An arginine sits on an exposed strand of our target, an acyl-CoA thioesterase from an unclassified Chloroflexota bacterium, with a glutamate two positions before it on the same face. A 64-residue minibinder is modelled against this strand and the helices beside it. All structures and changes in binding here come from computation, and none has been checked by experiment.

Target sequence: MTSTHTYRTADGDLIVETRFRVRFHETDMMGVVHHAAYLTWFEEGRSAFTRAIGYPYARMEKEGVSLAVAEVRARYHRPARYDEEVVVATRLTALLSRGMSFAYEVRRAADGVLLVSGDTKHISVDGQGGARRFPETMRSELEARIKAL

Starting binder: DLNETAYFVDFRADAYRGGQNSPEAAKKVIARILARYGEKAEDYEVLPLDLKGRNLFLAQKKKQ

The arginine is the target's R73, and the binder's T5, Y7 and Y37 gather around it. The binder's first strand extends the target's sheet, with E4, A6 and F8 forming backbone hydrogen bonds to the target's Y76, A74 and V72. The binder's helix covers the target's E71, while the binder's L51 rests on the target's helical A36 and L39. Each trial modifies the running best, and a replacement is carried forward only if it improves the prediction.

The first trial is I to N at position 33, and the variant seems, by prediction, to bind less strongly than the running best. I33, on the binder's helix, lies against the target's E71. With asparagine there is no reliable pose to inspect, but a shorter, polar side chain plausibly makes a poor cover for the glutamate's carbon stem.

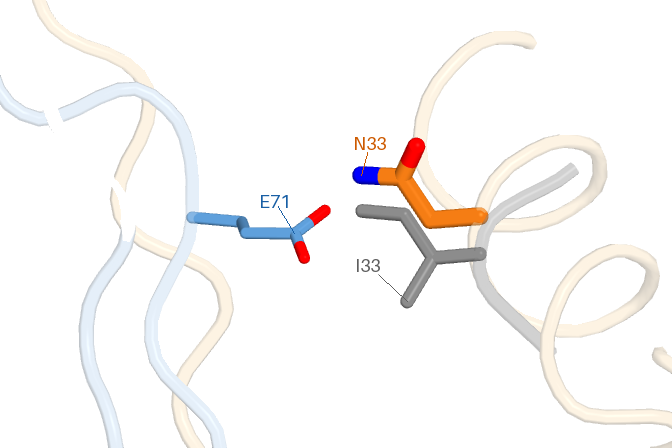
I to N at position 33 near the target's E71, overlaid on the earlier pose, with the old side chain gray, the new one orange and target residues blue. Each close-up shows one of several predicted models, with close polar atoms joined by dashes; some don't hold up in repeat predictions, and the text doesn't count them.

The N to D mutant at position 3 should, according to the model, bind much as the running best does. N3, in the binder's opening loop, makes a backbone hydrogen bond with the target's Y76, whereas aspartate only grazes that residue. This bond at the end of the strand pairing appears dispensable.

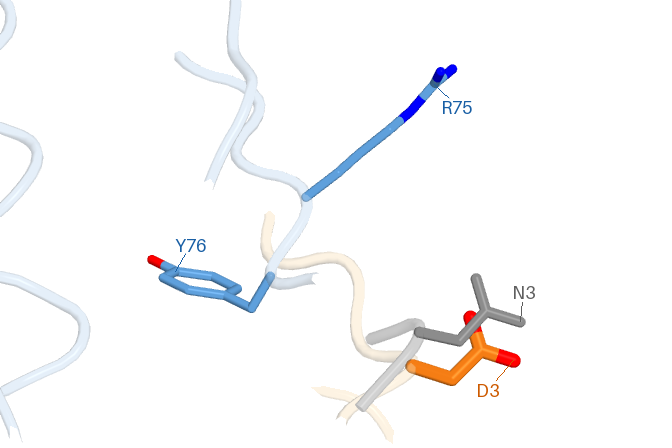
N to D at position 3, with the target's R75 and Y76.

D to Q at position 14 likely leaves predicted complex formation unaffected. This binder loop residue has no lasting target contact as aspartate and only brushes the target's A70 as glutamine, so its charge seems to matter little.

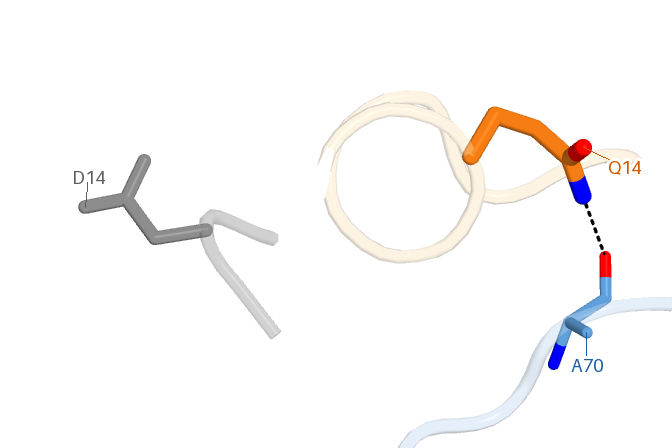
D to Q at position 14 near the target's A70, with the old binder overlaid on the new pose.

If we introduce A to I at position 15, we can expect steady binding. The alanine, in the same binder loop, has no consistent partner, while isoleucine reaches the target's A68 and I123. That is a sensible hydrophobic match, and the contacts do not explain why it earns nothing.

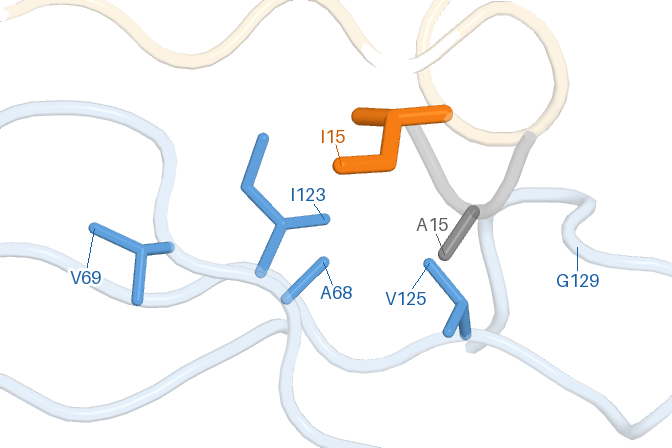
A to I at position 15, with target residues including A68 and I123.

Flag on T to I at position 5: predicted affinity may be unchanged. Either side chain, projecting from the binder's first strand, lies against the target's R73 and R75. Both are beta-branched and suit a strand, and the threonine hydroxyl is apparently optional.

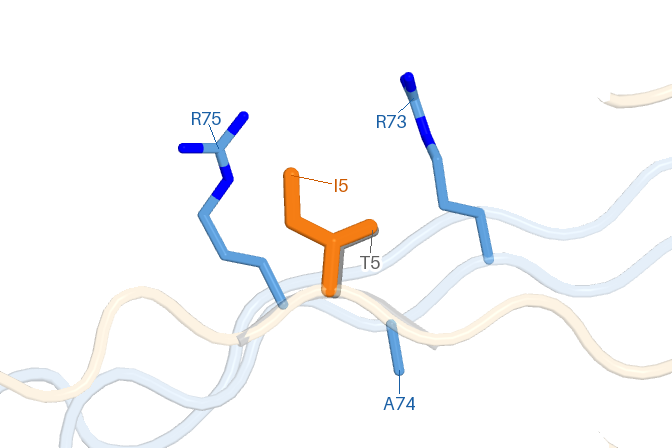
T to I at position 5, with the target's R73, A74 and R75.

The next trial combines A to I at position 6 with F to Y at position 8, and in the model this variant seems to bind far more strongly than the running best. Both binder residues keep their backbone bonds to the target strand, and I6 adds side-chain packing against the target's Y76. F8 sits among the target's A36, L39 and V72. Y8 keeps L39 and V72, trades A36 for H35, and hydrogen bonds to both H35 and Y76.

Tyrosine plausibly suits a pocket that is hydrophobic but also offers polar partners, though the two replacements arrive together and neither can claim the gain alone. Nearby, the binder's L49 picks up the target's H35, and the binder's E4 stops packing on Y76. The double variant becomes the running best.

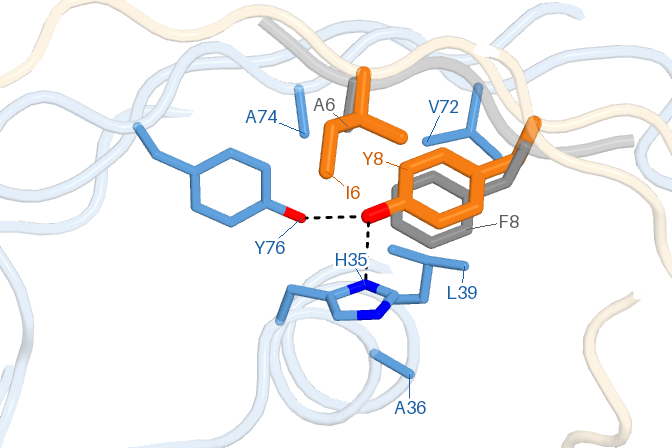
A to I at position 6 and F to Y at position 8, with the target's H35, A36, L39, V72, A74 and Y76.

The L to R mutant at position 51 should bind far less avidly, going by the prediction. L51, on the binder's second strand, leans on the target's L39. The arginine variant yields no trustworthy pose, so we can only infer that a charged group is unwelcome against this hydrophobic stretch of helix.

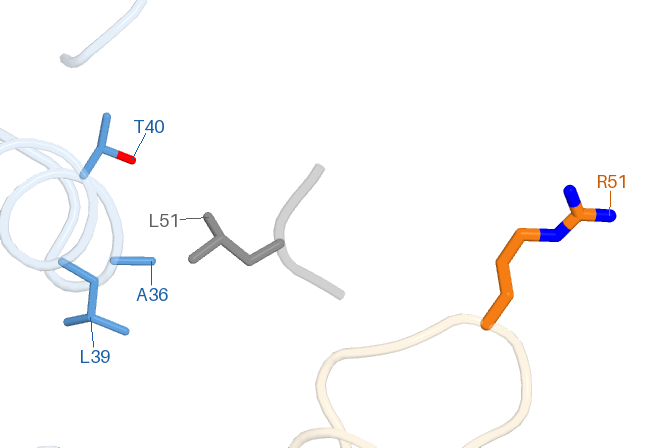
L to R at position 51, overlaid on the earlier pose, with the target's A36, L39 and T40.

Q to M at position 20 likely makes no real difference to modelled complex formation. Neither side chain holds a contact with the target from this binder loop, and Q20 stays in the running best.

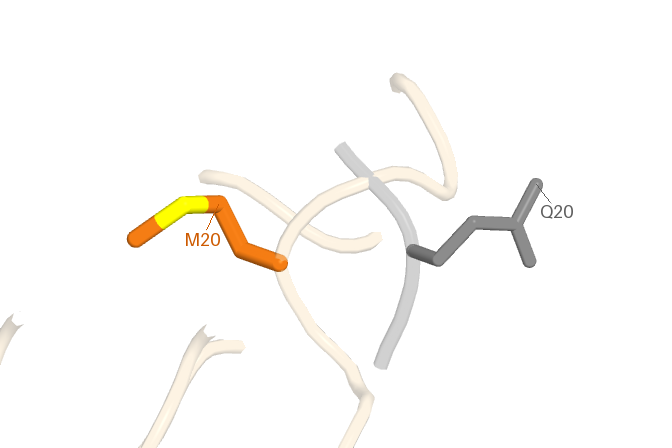
Q to M at position 20, with the old binder overlaid on the new pose and no target residue near enough to draw.

If we introduce L to Y at position 51, the prediction is tighter binding. Where leucine touches the target's L39, tyrosine lies across the target's H34, A36 and A37. The small alanines probably leave a shallow surface that a flat, uncharged ring covers well. The binder's K52 also gains a hydrogen bond to the backbone of the target's H25, although the binder's A13 and L49 lose packing contacts. Y51 joins the running best.

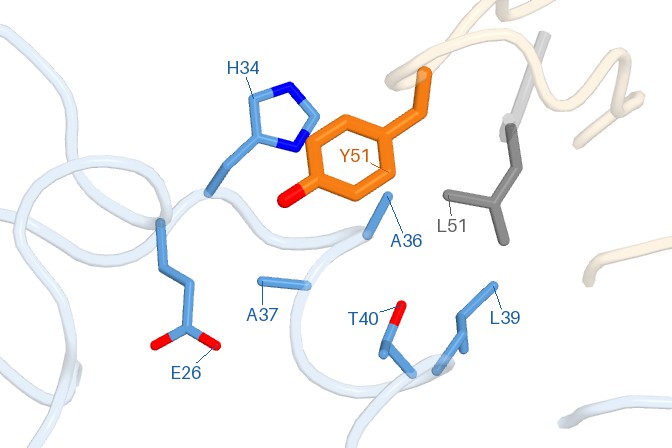
L to Y at position 51, with target residues including H34, A36, A37 and L39.

Flag on Y to E at position 7: possible large loss of predicted affinity. Y7, on the binder's first strand, rests against the target's R73. Glutamate might look like a natural partner for arginine, yet the variant cannot be placed with confidence. The likely lesson is that R73 is better served by a broad ring along its side than by an opposite charge.

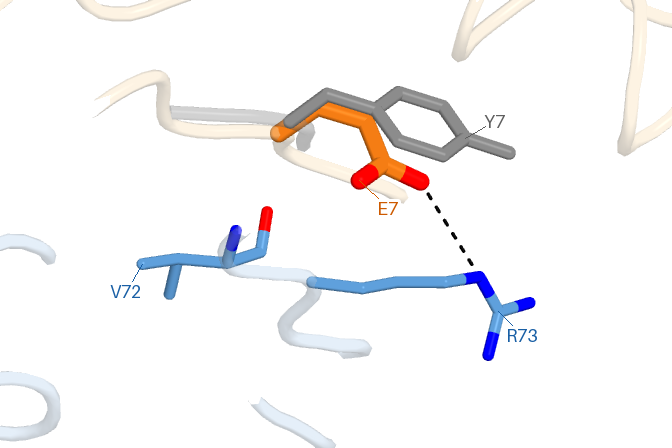
Y to E at position 7, with the target's V72 and R73.

The variant with L to Y at position 49 seems, computationally, to bind less strongly than the running best. L49, on the binder's second strand, only skims the target's H34, H35 and A36, while tyrosine presses on H35 and A36. The binder's Y51 meanwhile leaves the target's H34 and A37 for L39 and T40, and the bond from the binder's K52 to the target's H25 disappears. The added bulk may disturb a fit that already works.

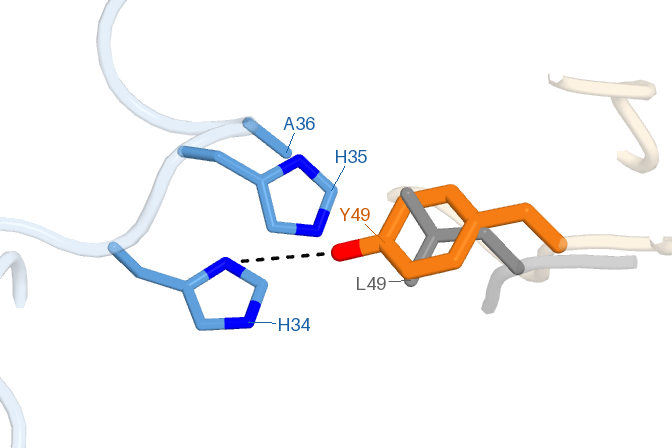
L to Y at position 49, with the target's H34, H35 and A36.

Tried again now that Y51 is in place, the Q to M mutant at position 20 is predicted to bind more avidly than the running best. Glutamine has no stable contact, but this time methionine settles against G129 in a target loop. The binder's D10 and R12 gain backbone hydrogen bonds with the target's A70 and A68, and the binder's F11 packs on the target's V69, while the bond between binder N3 and target Y76 is lost.

A flexible, nonpolar side chain may steady this end of the interface and let the strand pairing run further. Why it does so only now is unclear, so the benefit appears to depend on context. M20 is carried forward.

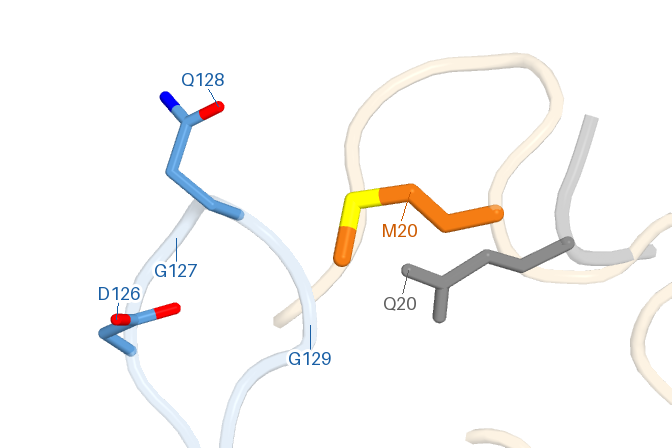
Q to M at position 20, with the target's D126, G127, Q128 and G129.

Y to S at position 16, together with A to K at position 25, likely leaves predicted complex formation where it is. The binder's loop residue Y16 packs on the target's A68 and V69, which serine no longer does. Position 25, on the binder's helix, stays clear of the target either way. The ring at 16 looks expendable, unless the lysine or a new backbone bond from binder L2 to target H77 compensates.

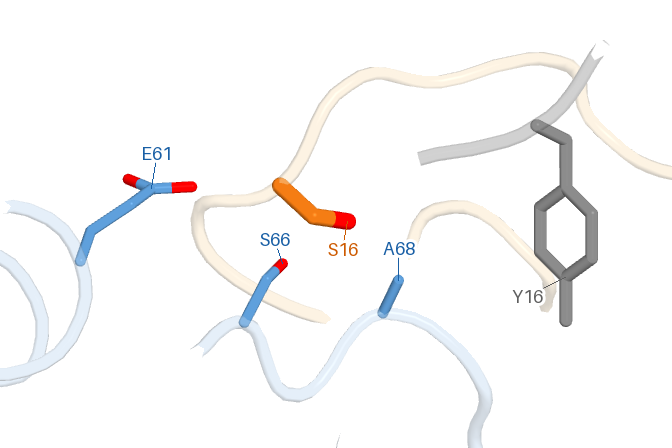
Y to S at position 16 near the target's E61, S66 and A68, with the old binder overlaid on the new pose.

If we introduce Y to S at position 16 with Y to L at position 51, we can expect much looser binding. Serine again gives up the target's A68 and V69, and leucine retreats from the target's H34 and A37 to sit on A36 and L39. The binder's F11, R12 and V29 also lose contacts along the target strand. Since serine was tolerated in the previous trial and tyrosine outdid leucine earlier, suspicion falls mainly on position 51, though this trial cannot separate the two.

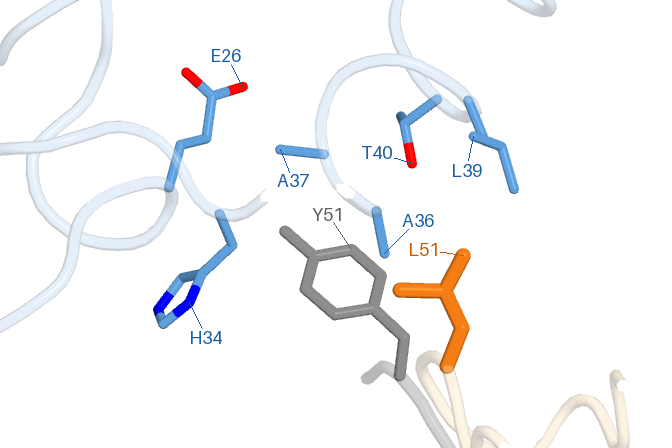
Y to L at position 51, with target residues including H34, A36, A37 and L39.

Flag on G to A at position 18: possibly no effect on predicted affinity. Glycine in this binder loop has no regular contact, and the added methyl group merely brushes the target's G127, Q128 and G129, apparently too lightly to matter.

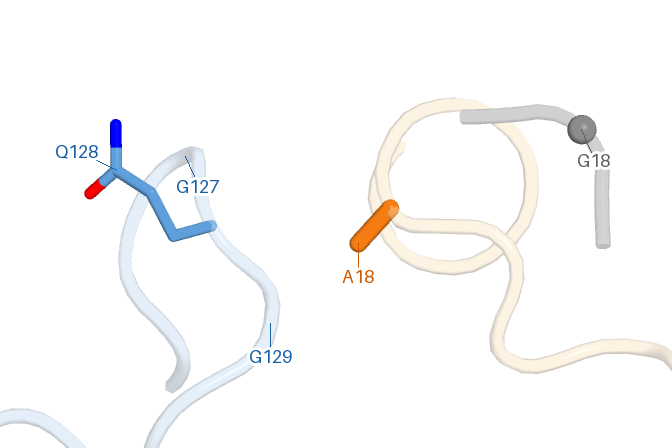
G to A at position 18 near the target's G127, Q128 and G129, with the old binder overlaid on the new pose.

It seems from the model that the Y to Q variant at position 37 binds less strongly than the running best. Y37, on the binder's helix, packs against the target's R73, and glutamine offers a hydrogen bond instead. The binder's R32 also loses its salt bridge to the target's E71, and the binder's F11 and L56 lose packing. An exposed hydrogen bond competes with water and probably cannot repay the loss of the ring.

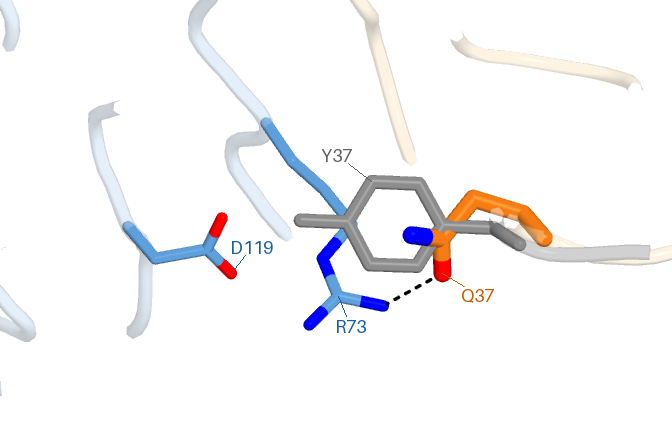
Y to Q at position 37, with the target's R73 and D119.

The Y to N mutant at position 37 should also bind less avidly, by the same computation. Asparagine swaps the ring's packing for hydrogen bonds to the target's E71 and R73, while the binder's D10, F11 and R12 lose their hold on the target strand. Both amides find polar partners and both fall short, which points to aromatic packing as what counts here.

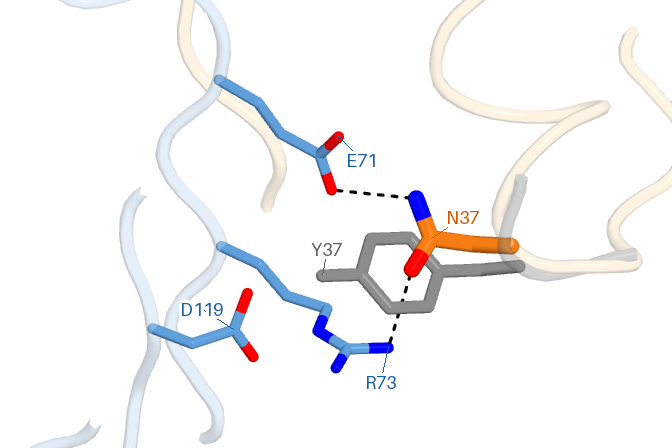
Y to N at position 37, with the target's E71, R73 and D119.

L to F at position 49 likely disfavors complex formation in the model. Like tyrosine, phenylalanine turns leucine's light touch into packing on the target's H35 and A36. The binder's L2 and N3 gain contacts, but its L56 comes off the target's L39. Since the ring costs predicted affinity with or without a hydroxyl, its size or shape is the probable problem.

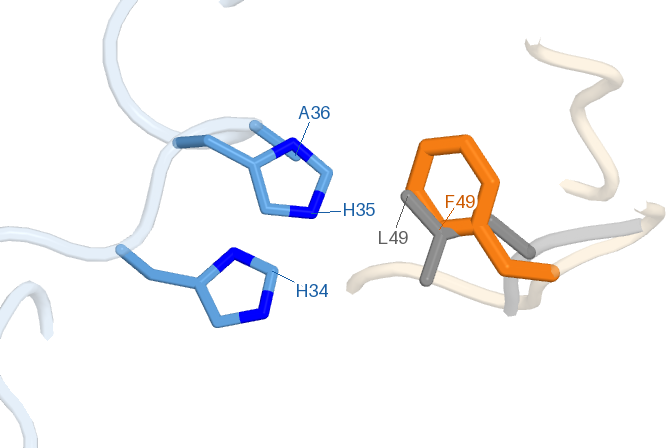
L to F at position 49, with the target's H34, H35 and A36.

The best design overall carries A to I at position 6, F to Y at position 8, Q to M at position 20 and L to Y at position 51. Its interface is modelled with confidence, and it is predicted to bind far more strongly than the starting design.

Final binder: DLNETIYYVDFRADAYRGGMNSPEAAKKVIARILARYGEKAEDYEVLPLDYKGRNLFLAQKKKQ

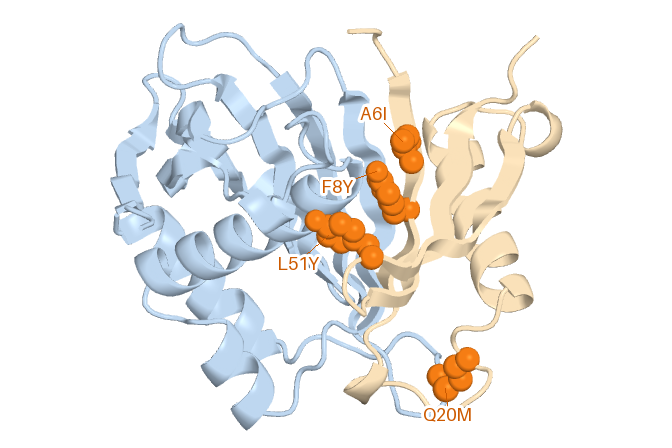
The final complex, with the target pale blue, the binder pale orange and side chains that differ from the start shown as orange spheres.

For this target, the predictions favor a binder strand that pairs along the target's A68 to Y76. On that strand they favor I6 and Y8 as a pair, supplying hydrophobic packing and a hydroxyl that reaches the target's H35 and Y76. They favor aromatic rings at binder positions 7 and 37 against the target's R73, and isoleucine at 33 against the target's E71, which also forms salt bridges with the binder's R32 and R36. Tyrosine at binder position 51 suits the target's H34, A36 and A37, and with it in place, methionine at 20 helps beside the target's G129.

The predictions argue against glutamate at binder position 7, asparagine at 33, amides at 37, arginine at 51 and aromatic rings at 49, even where these offer a tempting charge pair, hydrogen bond or extra contact. Binder positions 3, 5, 14, 15 and 18 tolerate the replacements tried but gain nothing from them.